# Reading a nanobody interface through its replacements

The target is a stress-response A/B barrel domain-containing protein from Helotiales incertae sedis, possibly just one domain of it: MIPIKVCKRMLALRQNCIHPTTKEPYIVDSTGGRDNSPEGHQGAFSHAFVSHFRNEEDRRYYLEEDPAHLAFVESLKDIIQNVRVVDYTPDVF

The starting binder is a nanobody of 113 residues: EVQLVESGGGVVQPGGSLRLSCVASRISIKDTAMAWYRQTPGNQRDWLATILKSGKIRYADSVKGRFTVSRDNAKNTVYLQMNSLRPEDTALYYCRDILDAYWGQGTLVTVSS

Computed backbone of the complex, before any changes:
Amino acid sequence: MIPIKVCKRMLALRQNCIHPTTKEPYIVDSTGGRDNSPEGHQGAFSHAFVSHFRNEEDRRYYLEEDPAHLAFVESLKDIIQNVRVVDYTPDVF
Amino acid sequence: EVQLVESGGGVVQPGGSLRLSCVASRISIKDTAMAWYRQTPGNQRDWLATILKSGKIRYADSVKGRFTVSRDNAKNTVYLQMNSLRPEDTALYYCRDILDAYWGQGTLVTVSS
């Protein structure tokens, strides 16, 4: 189970991640929550989060350089048990 | 309520040094990541440096080698040591809890003859 403070910090990245050029938030949307699947196919995962980026360069900056995101990732090292990440482009199958 | 209070700003000659302090209340800085930003008139805030929960420090290229971040967890205080100051370092300097989105009020640094 992920502590609620960690979940709040994850969702706060939408406000905290600032584009290095425009100086504005650049994550288009971010949602997340505790699993409530009735079918039981969630495996070992208790929560899911989805973040949307306008383009691949904003995602690259987020992953590789953004000081708020990098600080958040570092803060997770002794807290979370499992992470699974899937990246996709809408309507690309 | 969480408060971050910066101090130590002032007027200094080019090439001089200044040490800023940021005292935190109602959070423990050891449990978060603390950062320094600055803002010049007519511009938005620029990230300068972050001290991570682990104590690891990252710097923006513009200040690397001239500025040093440190913290004292017992005093709940983060420091910014600024050396070799230039007129373009003139700005309002802010500390921030970068994980929980808290900001200080800022302290003014003026570098001029």
């Amino acid at each position: 189970m992920i502590p609620i403070k960690v979940c709040k910090r994850m969702l706060a990245l939408r406000q905290n991640c600032i584009h290095p050029t425009t100086k504005e938030p650049y994550i288009v949307d971010s949602t997340g929550g505790r699993d409530n699947s009735p079918e039981g196919h969630q495996g070992a995962f208790s929560h899911a989060f989805v973040s949307h980026f306008r383009n691949e360069e904003d995602r690259r900056y987020y992953l590789e350089e953004d000081p708020a995101h990098l600080a958040f990732v570092e803060s997770l090292k002794d807290i979370i048990q499992n992470v699974r990440v899937v990246d996709y482009t809408p309507d690309v199958f | 309520e969480v408060q971050l209070v910066e101090s130590g700003g002032g007027v200094v000659q080019p090439g001089g040094s200044l040490r800023l302090s940021c005292v935190a209340s109602r959070i423990s800085i050891k449990d978060t990541a603390m950062a320094w930003y600055r803002q010049t008139p007519g511009n938005q805030r620029d990230w300068l440096a972050t001290i991570l929960k682990s104590g690891k420090i990252r710097y923006a290229d513009s200040v690397k080698g001239r500025f040093t971040v440190s913290r004292d967890n017992a005093k709940n205080t983060v420091y910014l040591q600024m050396n070799s100051l230039r007129p373009e370092d003139t700005a309002l300097y802010y500390c921030r809890d970068i994980l929980d989105a808290y900001w200080g009020q800022g302290t003014l640094v003026t570098v001029s003859s």

The site on the target is mostly helical. It includes Lys5, Arg9, Asn16 and a stretch from Glu64 to Ser75, with Lys23 and Glu24 in a loop. The nanobody meets it with its three binding loops (CDR1, CDR2 and CDR3) and part of its framework.

Numbering runs sequentially along each chain, without an antibody scheme, and every replacement is in the nanobody. All structures here, and all gains, losses and ties, are computed rather than measured.

## Ile98Pro

Ile98 in CDR3 rests against the target's Pro67 and Ala68, and its backbone hydrogen-bonds to Asn16. What happens with proline here?

Predicted binding is about the same, so the starting design stays. Proline keeps both nonpolar contacts. The bonds from positions 98 and 96 to target Asn16 disappear, but new contacts elsewhere, including a backbone bond from binder Lys53 to target Glu74, may compensate.

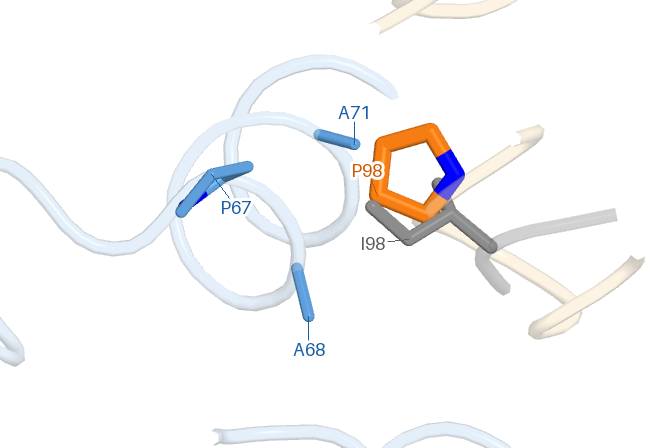
Ile98Pro beside target Pro67, Ala68 and Ala71, with the old side chain gray, the new one orange and the target's residues blue. Here and below, any dashes link polar atoms that lie close in one sampled model; only those that persist from model to model count as bonds in the text.

## Lys53His + Leu99Glu

Lys53 in CDR2 only grazes the target around Glu74 and Ser75, while Leu99 in CDR3 lies against Arg9, Ala71 and Phe72. How do histidine and glutamate fare?

The variant ranks far worse and cannot be placed reliably on the target. A charge on Leu99's largely nonpolar patch is a plausible cause, though the two replacements are not separated.

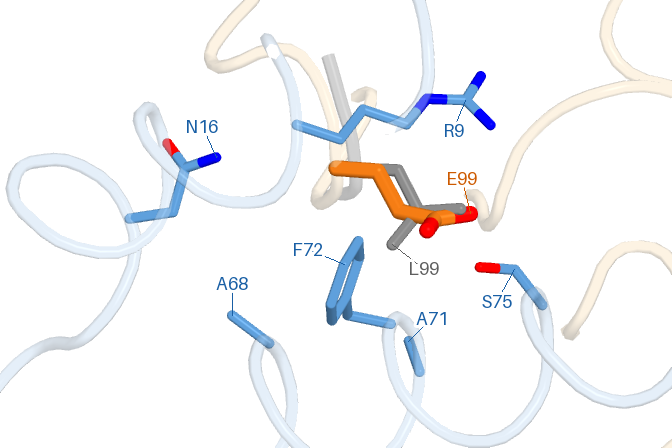
Leu99Glu with target Arg9, Ala71, Phe72 and nearby residues.

## Arg96Trp + Ala101His

Both CDR3 residues face the target's Asn16: Arg96 hydrogen-bonds to it and Ala101 brushes it. Do aromatic rings change anything?

The ranking hardly moves, and the pair is not kept. Trp96 leans on target Asn16, while His101 hydrogen-bonds to it and also touches Gln15. This looks like an even trade.

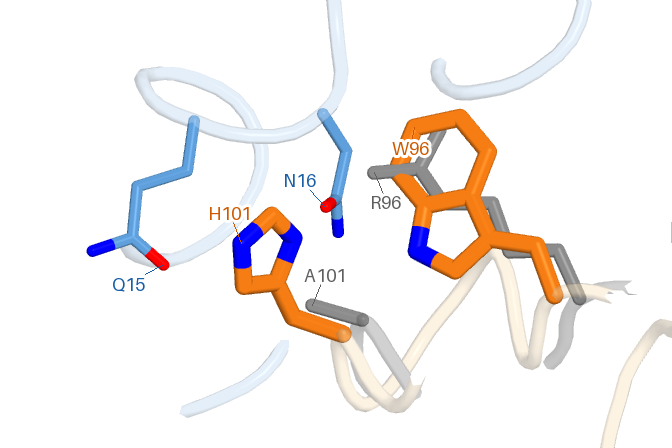
Arg96Trp + Ala101His with target Gln15 and Asn16.

## Leu52Phe

Leu52 in CDR2 sits on the target's Ala71 and Glu74. What does phenylalanine do in its place?

It is expected to help, and this becomes the best design so far. The ring lies against target Leu70 and Glu74, and its broad face probably covers the helix better. The gain comes despite two lost hydrogen bonds, from binder Gln44 to target Glu24 and from the Ile98 backbone to target Asn16.

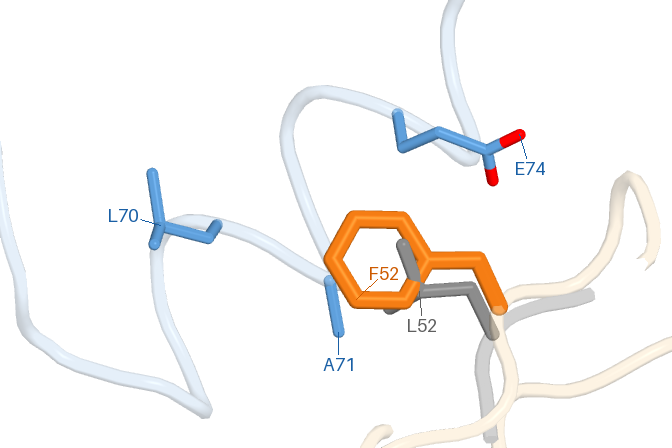
Leu52Phe with target Leu70, Ala71 and Glu74.

## Arg58Lys + Ile98Leu

Arg58 in CDR2 hydrogen-bonds to the backbone of target Glu65 and touches Leu70. Ile98 still rests on target Pro67 and Ala68. Do two conservative replacements matter?

The result is expected to be a stronger binder, and both carry forward. Lys58 makes only glancing contact, but Leu98 spans target Pro67 and Ala71. Binder Ala33 and Phe52 also meet Ala71, although a few contacts elsewhere are lost. Closer packing around that alanine may explain the gain, but neither replacement can claim it alone.

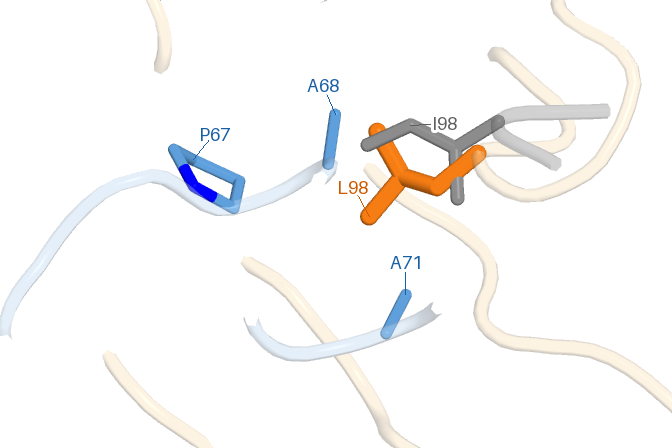
Ile98Leu with target Pro67, Ala68 and Ala71.

## Ser54Gln + Lys58Leu

Ser54 in CDR2 hydrogen-bonds to the target's Glu74 through both backbone and side chain. Lys58 skims target Glu64, Glu65 and Leu70. What if they become glutamine and leucine?

Predicted binding is weaker. Gln54 keeps the backbone bond and lies against Glu74, but the side-chain bond is gone, and Leu58 only grazes Leu70. Losing the serine hydroxyl could be the cost, as could removing a positive charge near two target glutamates.

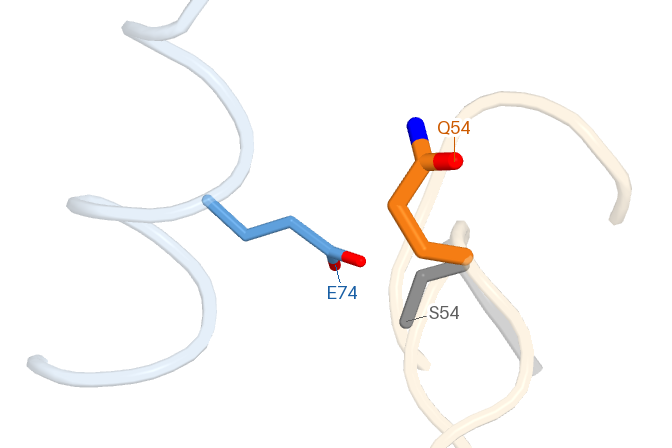
Ser54Gln with target Glu74.

## Ala101Gly

Ala101 makes only faint contact with the target's Asn16. Does its methyl group matter?

The ranking is essentially unchanged, so alanine stays. Glycine touches Asn16 just as lightly. Binder Arg96 gains a bond to the backbone of that asparagine and Leu99 gains contact with target Phe72, with no evident payoff.

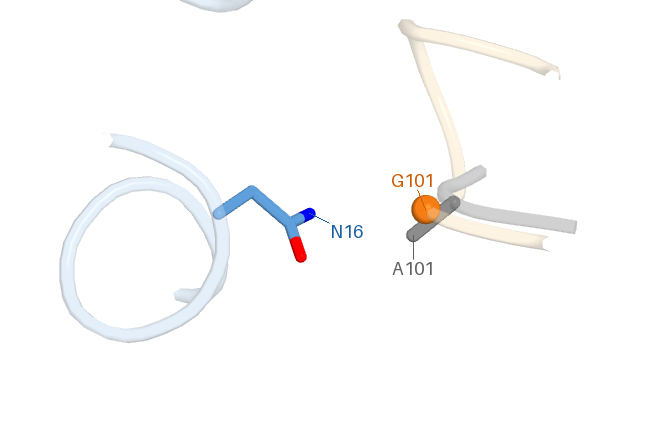
Ala101Gly with target Asn16.

## Asp100Leu

Asp100 in CDR3 forms a salt bridge with the target's Arg9. What follows when leucine takes over?

This design is expected to be a much weaker binder. Leu100 hardly reaches Arg9, and its neighbor Leu99 loses contact with that arginine too. The aspartate probably both pairs with the charge and holds the arginine where Leu99 can lie against it.

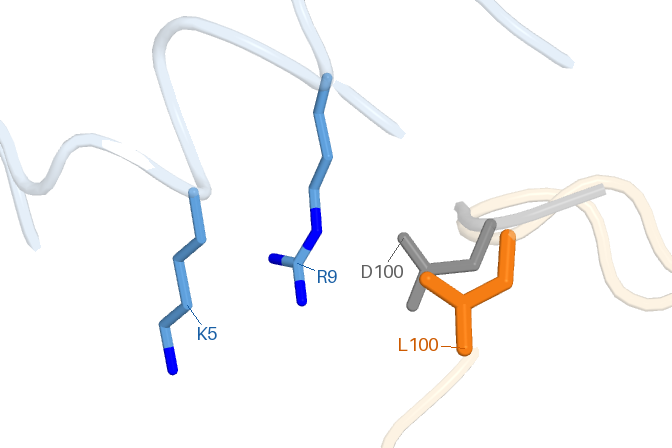
Asp100Leu with target Lys5 and Arg9.

## Ala33Gly + Lys53Met + Lys56Arg + Ala101Gly

Ala33 in CDR1 touches the target's Ala71, and the backbone of Lys53 bonds to Glu74. Lys56 in CDR2 has no stable partner, and Ala101 brushes target Asn16. What do these replacements do together?

The combination ranks better, and all four enter the best design so far. Met53 keeps the backbone bond and adds contact with target Ser75. Gly33 only grazes Ala71, Arg56 remains unpaired, and binder Leu98 picks up target Ala68.

Arg96 and Leu99 gain the same contacts as with Ala101Gly alone, which was neutral. The benefit therefore probably involves the other replacements, though none is isolated.

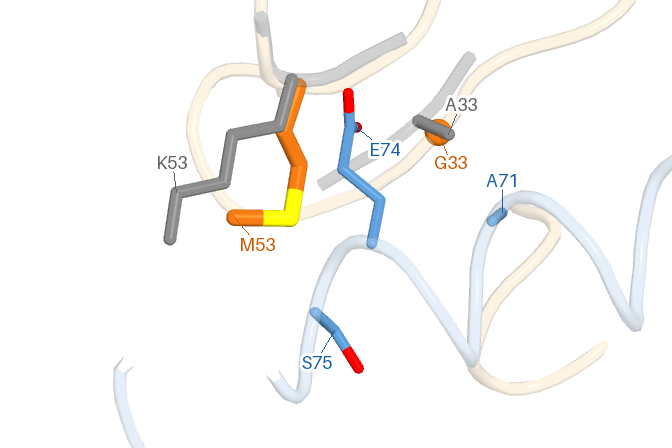
Lys53Met and Ala33Gly with target Ala71, Glu74 and Ser75.

## Leu99Gly

Leu99 now lies against the target's Arg9, Ala71, Phe72 and Ser75. What if its side chain is removed?

Predicted binding is far weaker. Glycine retains only faint contact with target Arg9 and Asn16. The leucine seems to fill a central hollow, and glycine may also loosen the loop.

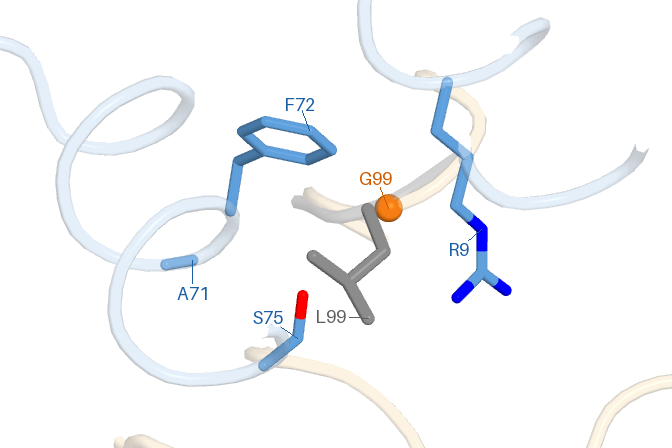
Leu99Gly with target Arg9, Ala71, Phe72 and Ser75.

## Phe52Arg

Phe52 covers the target's Leu70, Ala71 and Glu74. How does arginine compare, with a glutamate so close?

The replacement is expected to hurt. Arg52 does form a salt bridge with Glu74, but it gives up Leu70 and Ala71. A charge pair near water apparently cannot repay the lost nonpolar contact.

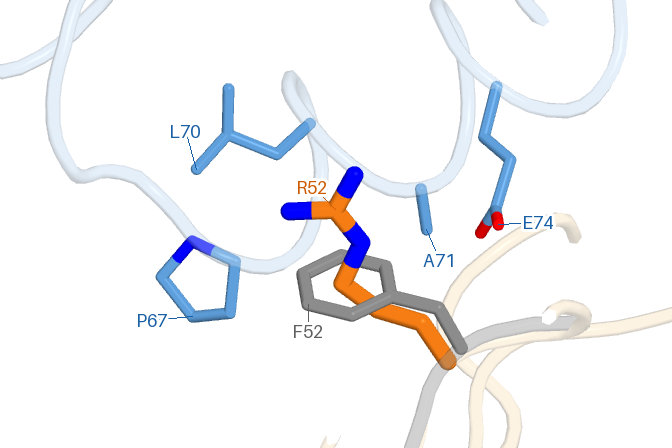
Phe52Arg with target Pro67, Leu70, Ala71 and Glu74.

## Leu99Glu + Gly101Asp

Leu99 touches the target's Arg9 as well as Ala71, Phe72 and Ser75, and Gly101 sits lightly by Asn16. What do two more acidic residues bring?

The design ranks far worse. Glu99 makes a salt bridge with Arg9 but leaves the rest of the patch, and binder Asp100 loses its own bridge to that arginine. Asp101 rests against Asn16. The likely net effect is one bridge swapped for another at the cost of the leucine's packing.

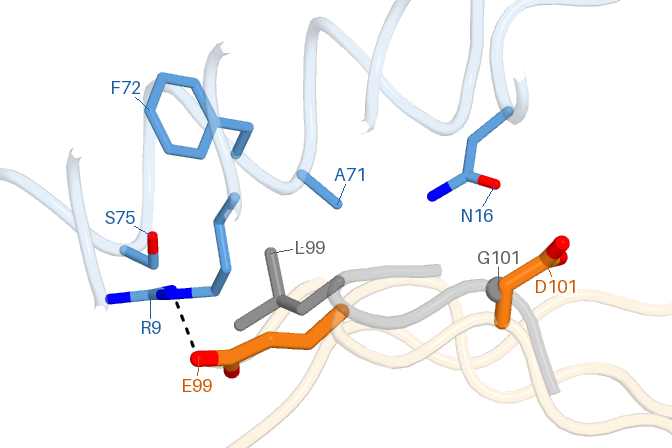
Leu99Glu + Gly101Asp with target Arg9, Asn16, Ala71, Phe72 and Ser75.

## Phe52Val + Leu99Met

Phe52 and Leu99 share the target's Ala71, with the first also reaching Leu70 and the second Phe72. Can other nonpolar side chains do the same work?

This pair is expected to hurt badly. Val52 no longer reaches Leu70 and Met99 misses Phe72, although their other contacts survive. Size and shape seem to matter beyond hydrophobicity, but the loss cannot be divided between the two.

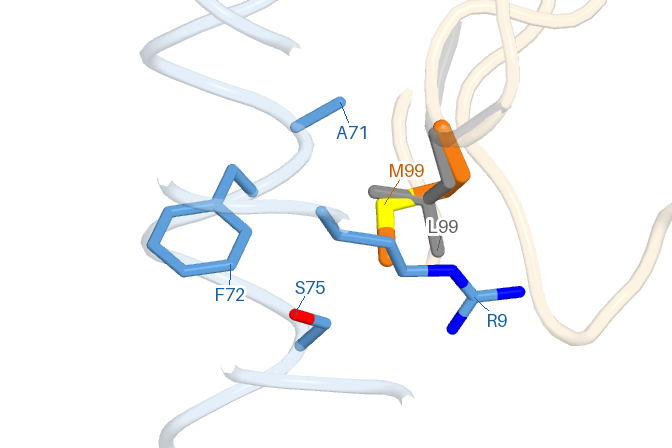
Leu99Met with target Arg9, Ala71, Phe72 and Ser75.

## Arg96Lys + Asp100Gly

Arg96 bonds to the backbone of target Asn16, and Asp100 pairs with target Arg9. How does the design respond to lysine and glycine?

Predicted binding is much weaker. Both interactions vanish, leaving each new residue only brushing Asn16. The missing salt bridge is the likelier cause, since Asp100Leu was very costly alone and an earlier design improved while losing an Arg96 bond.

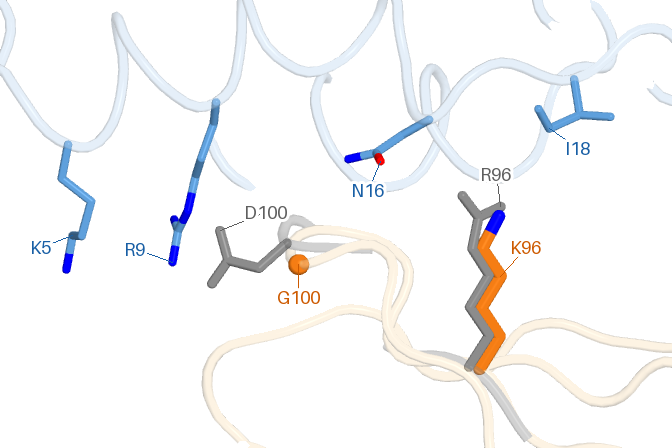
Arg96Lys + Asp100Gly with target Lys5, Arg9, Asn16 and Ile18.

## Arg96Pro + Leu98Ile + Leu99Arg + Gly101Tyr

Arg96 and Gly101 face the target's Asn16, while Leu98 and Leu99 cover its helix from Pro67 to Ser75. What comes of rewriting this much of CDR3?

The variant ranks far worse, with no dependable pose from which to read contacts. Arginine at 99 would bring a positive charge beside target Arg9, and proline could distort the loop, but any of the four might contribute.

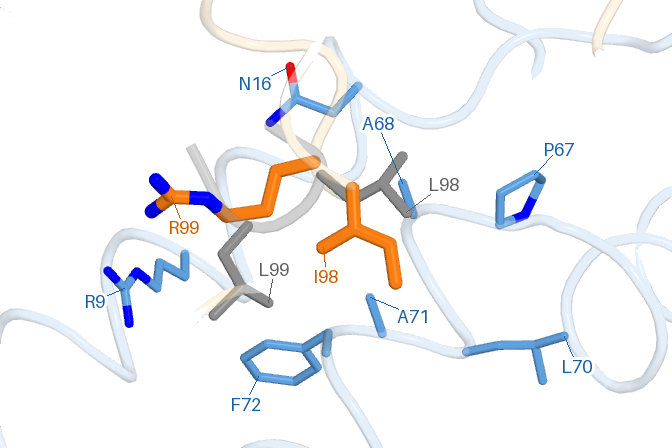
Leu99Arg and Leu98Ile, with the variant laid onto the earlier design's pose, near target Arg9, Pro67, Ala71 and Phe72.

## Leu98Tyr

Leu98 sits over the target's Pro67, Ala68 and Ala71. What does a larger, aromatic side chain do here?

The result is expected to be a far weaker binder. Tyrosine touches the same residues, but binder Leu99 loses target Ala71 and Phe72, and Phe52 loses target Glu74. The bulky ring probably pushes its neighbors out of place.

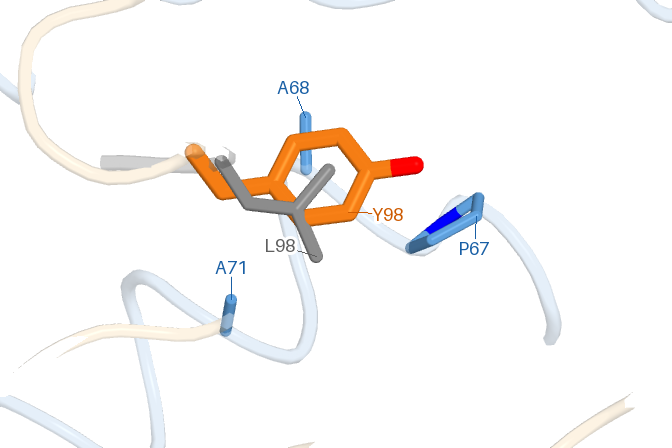
Leu98Tyr with target Pro67, Ala68 and Ala71.

## Met53Tyr + Lys58Tyr + Leu98Val + Asp100Asn

In CDR2, Met53 contacts the target's Glu74 and Ser75, and Lys58 skims Glu64, Glu65 and Leu70. In CDR3, Leu98 covers target Pro67, Ala68 and Ala71, and Asp100 pairs with Arg9. What happens when both loops change?

The design ranks far worse, and its position on the target is uncertain. Asparagine lacks the charge for the Arg9 salt bridge, which would fit the earlier losses at 100, but its share cannot be separated from the rest.

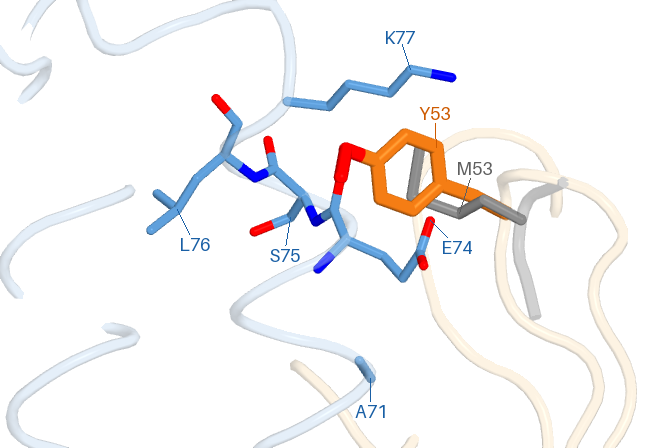
Met53Tyr with target Ala71, Glu74, Ser75, Leu76 and Lys77.

## Lys30Ser + Met53Glu

Lys30 in CDR1 has no lasting contact with the target. Met53 bonds through its backbone to target Glu74 and touches Ser75. How do serine and glutamate compare?

Predicted binding stays about level, and the pair is not adopted. Ser30 also lacks a partner, and Glu53 makes only slight contact. Binder Arg56 gains a salt bridge with Glu74, which may offset the loss. Methionine at 53 does not appear essential.

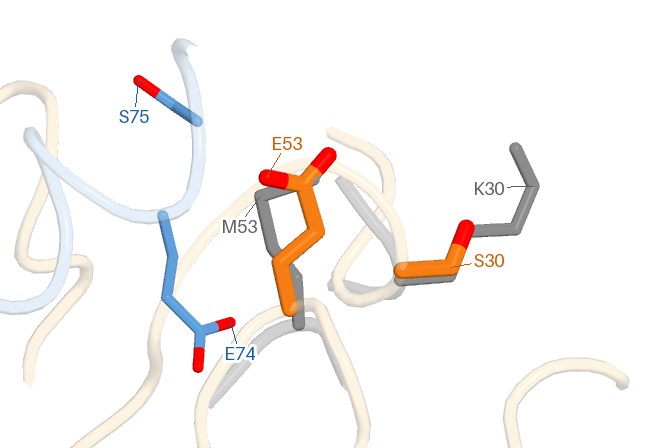
Lys30Ser + Met53Glu with target Glu74 and Ser75.

## Leu98Val

Leu98 reaches across the target's Pro67, Ala68 and Ala71. What changes with the shorter valine?

The replacement is expected to hurt. Valine keeps Pro67 and Ala68 but falls short of Ala71, and binder Leu99 loses that alanine too. Together with the tyrosine result, this suggests that leucine has enough reach without crowding its neighbors.

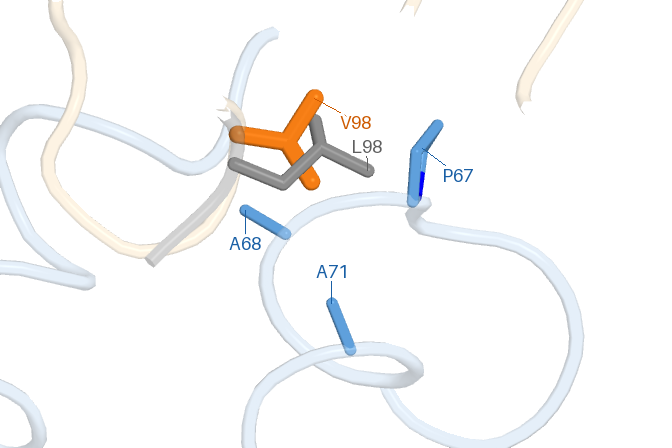
Leu98Val with target Pro67, Ala68 and Ala71.

## What this target wants from a binder

The best design overall carries Ala33Gly + Leu52Phe + Lys53Met + Lys56Arg + Arg58Lys + Ile98Leu + Ala101Gly. It ranks far better than the start, and its interface is modelled with confidence.

Its sequence is: EVQLVESGGGVVQPGGSLRLSCVASRISIKDTGMAWYRQTPGNQRDWLATIFMSGRIKYADSVKGRFTVSRDNAKNTVYLQMNSLRPEDTALYYCRDLLDGYWGQGTLVTVSS

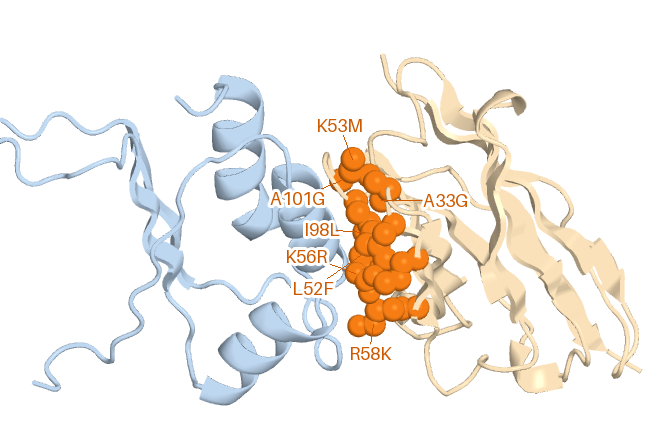
The final complex, with the target pale blue, the binder pale orange and the side chains that differ from the start as orange spheres.

The predictions favor well-fitted nonpolar side chains around the target's Ala71. On the binder, that means phenylalanine at 52 reaching target Leu70, leucine at 98 over Pro67 and Ala68, and leucine at 99 between Arg9 and Phe72.

Beside this core, they favor aspartate at 100 to pair with target Arg9 and, less certainly, serine at 54 to hydrogen-bond with Glu74. Binder positions 53, 96 and 101 appear more tolerant. In the framework, Gln44 and Asp46 meet the target's Lys23 and Glu24 loop and Trp47 rests on its Pro67, but none of these was varied.

The predictions argue against shrinking the core side chains, putting a bulky ring at 98 or removing the charge at 100. They also disfavor trading nonpolar contact at 52 or 99 for a charge, even when that charge finds a salt bridge.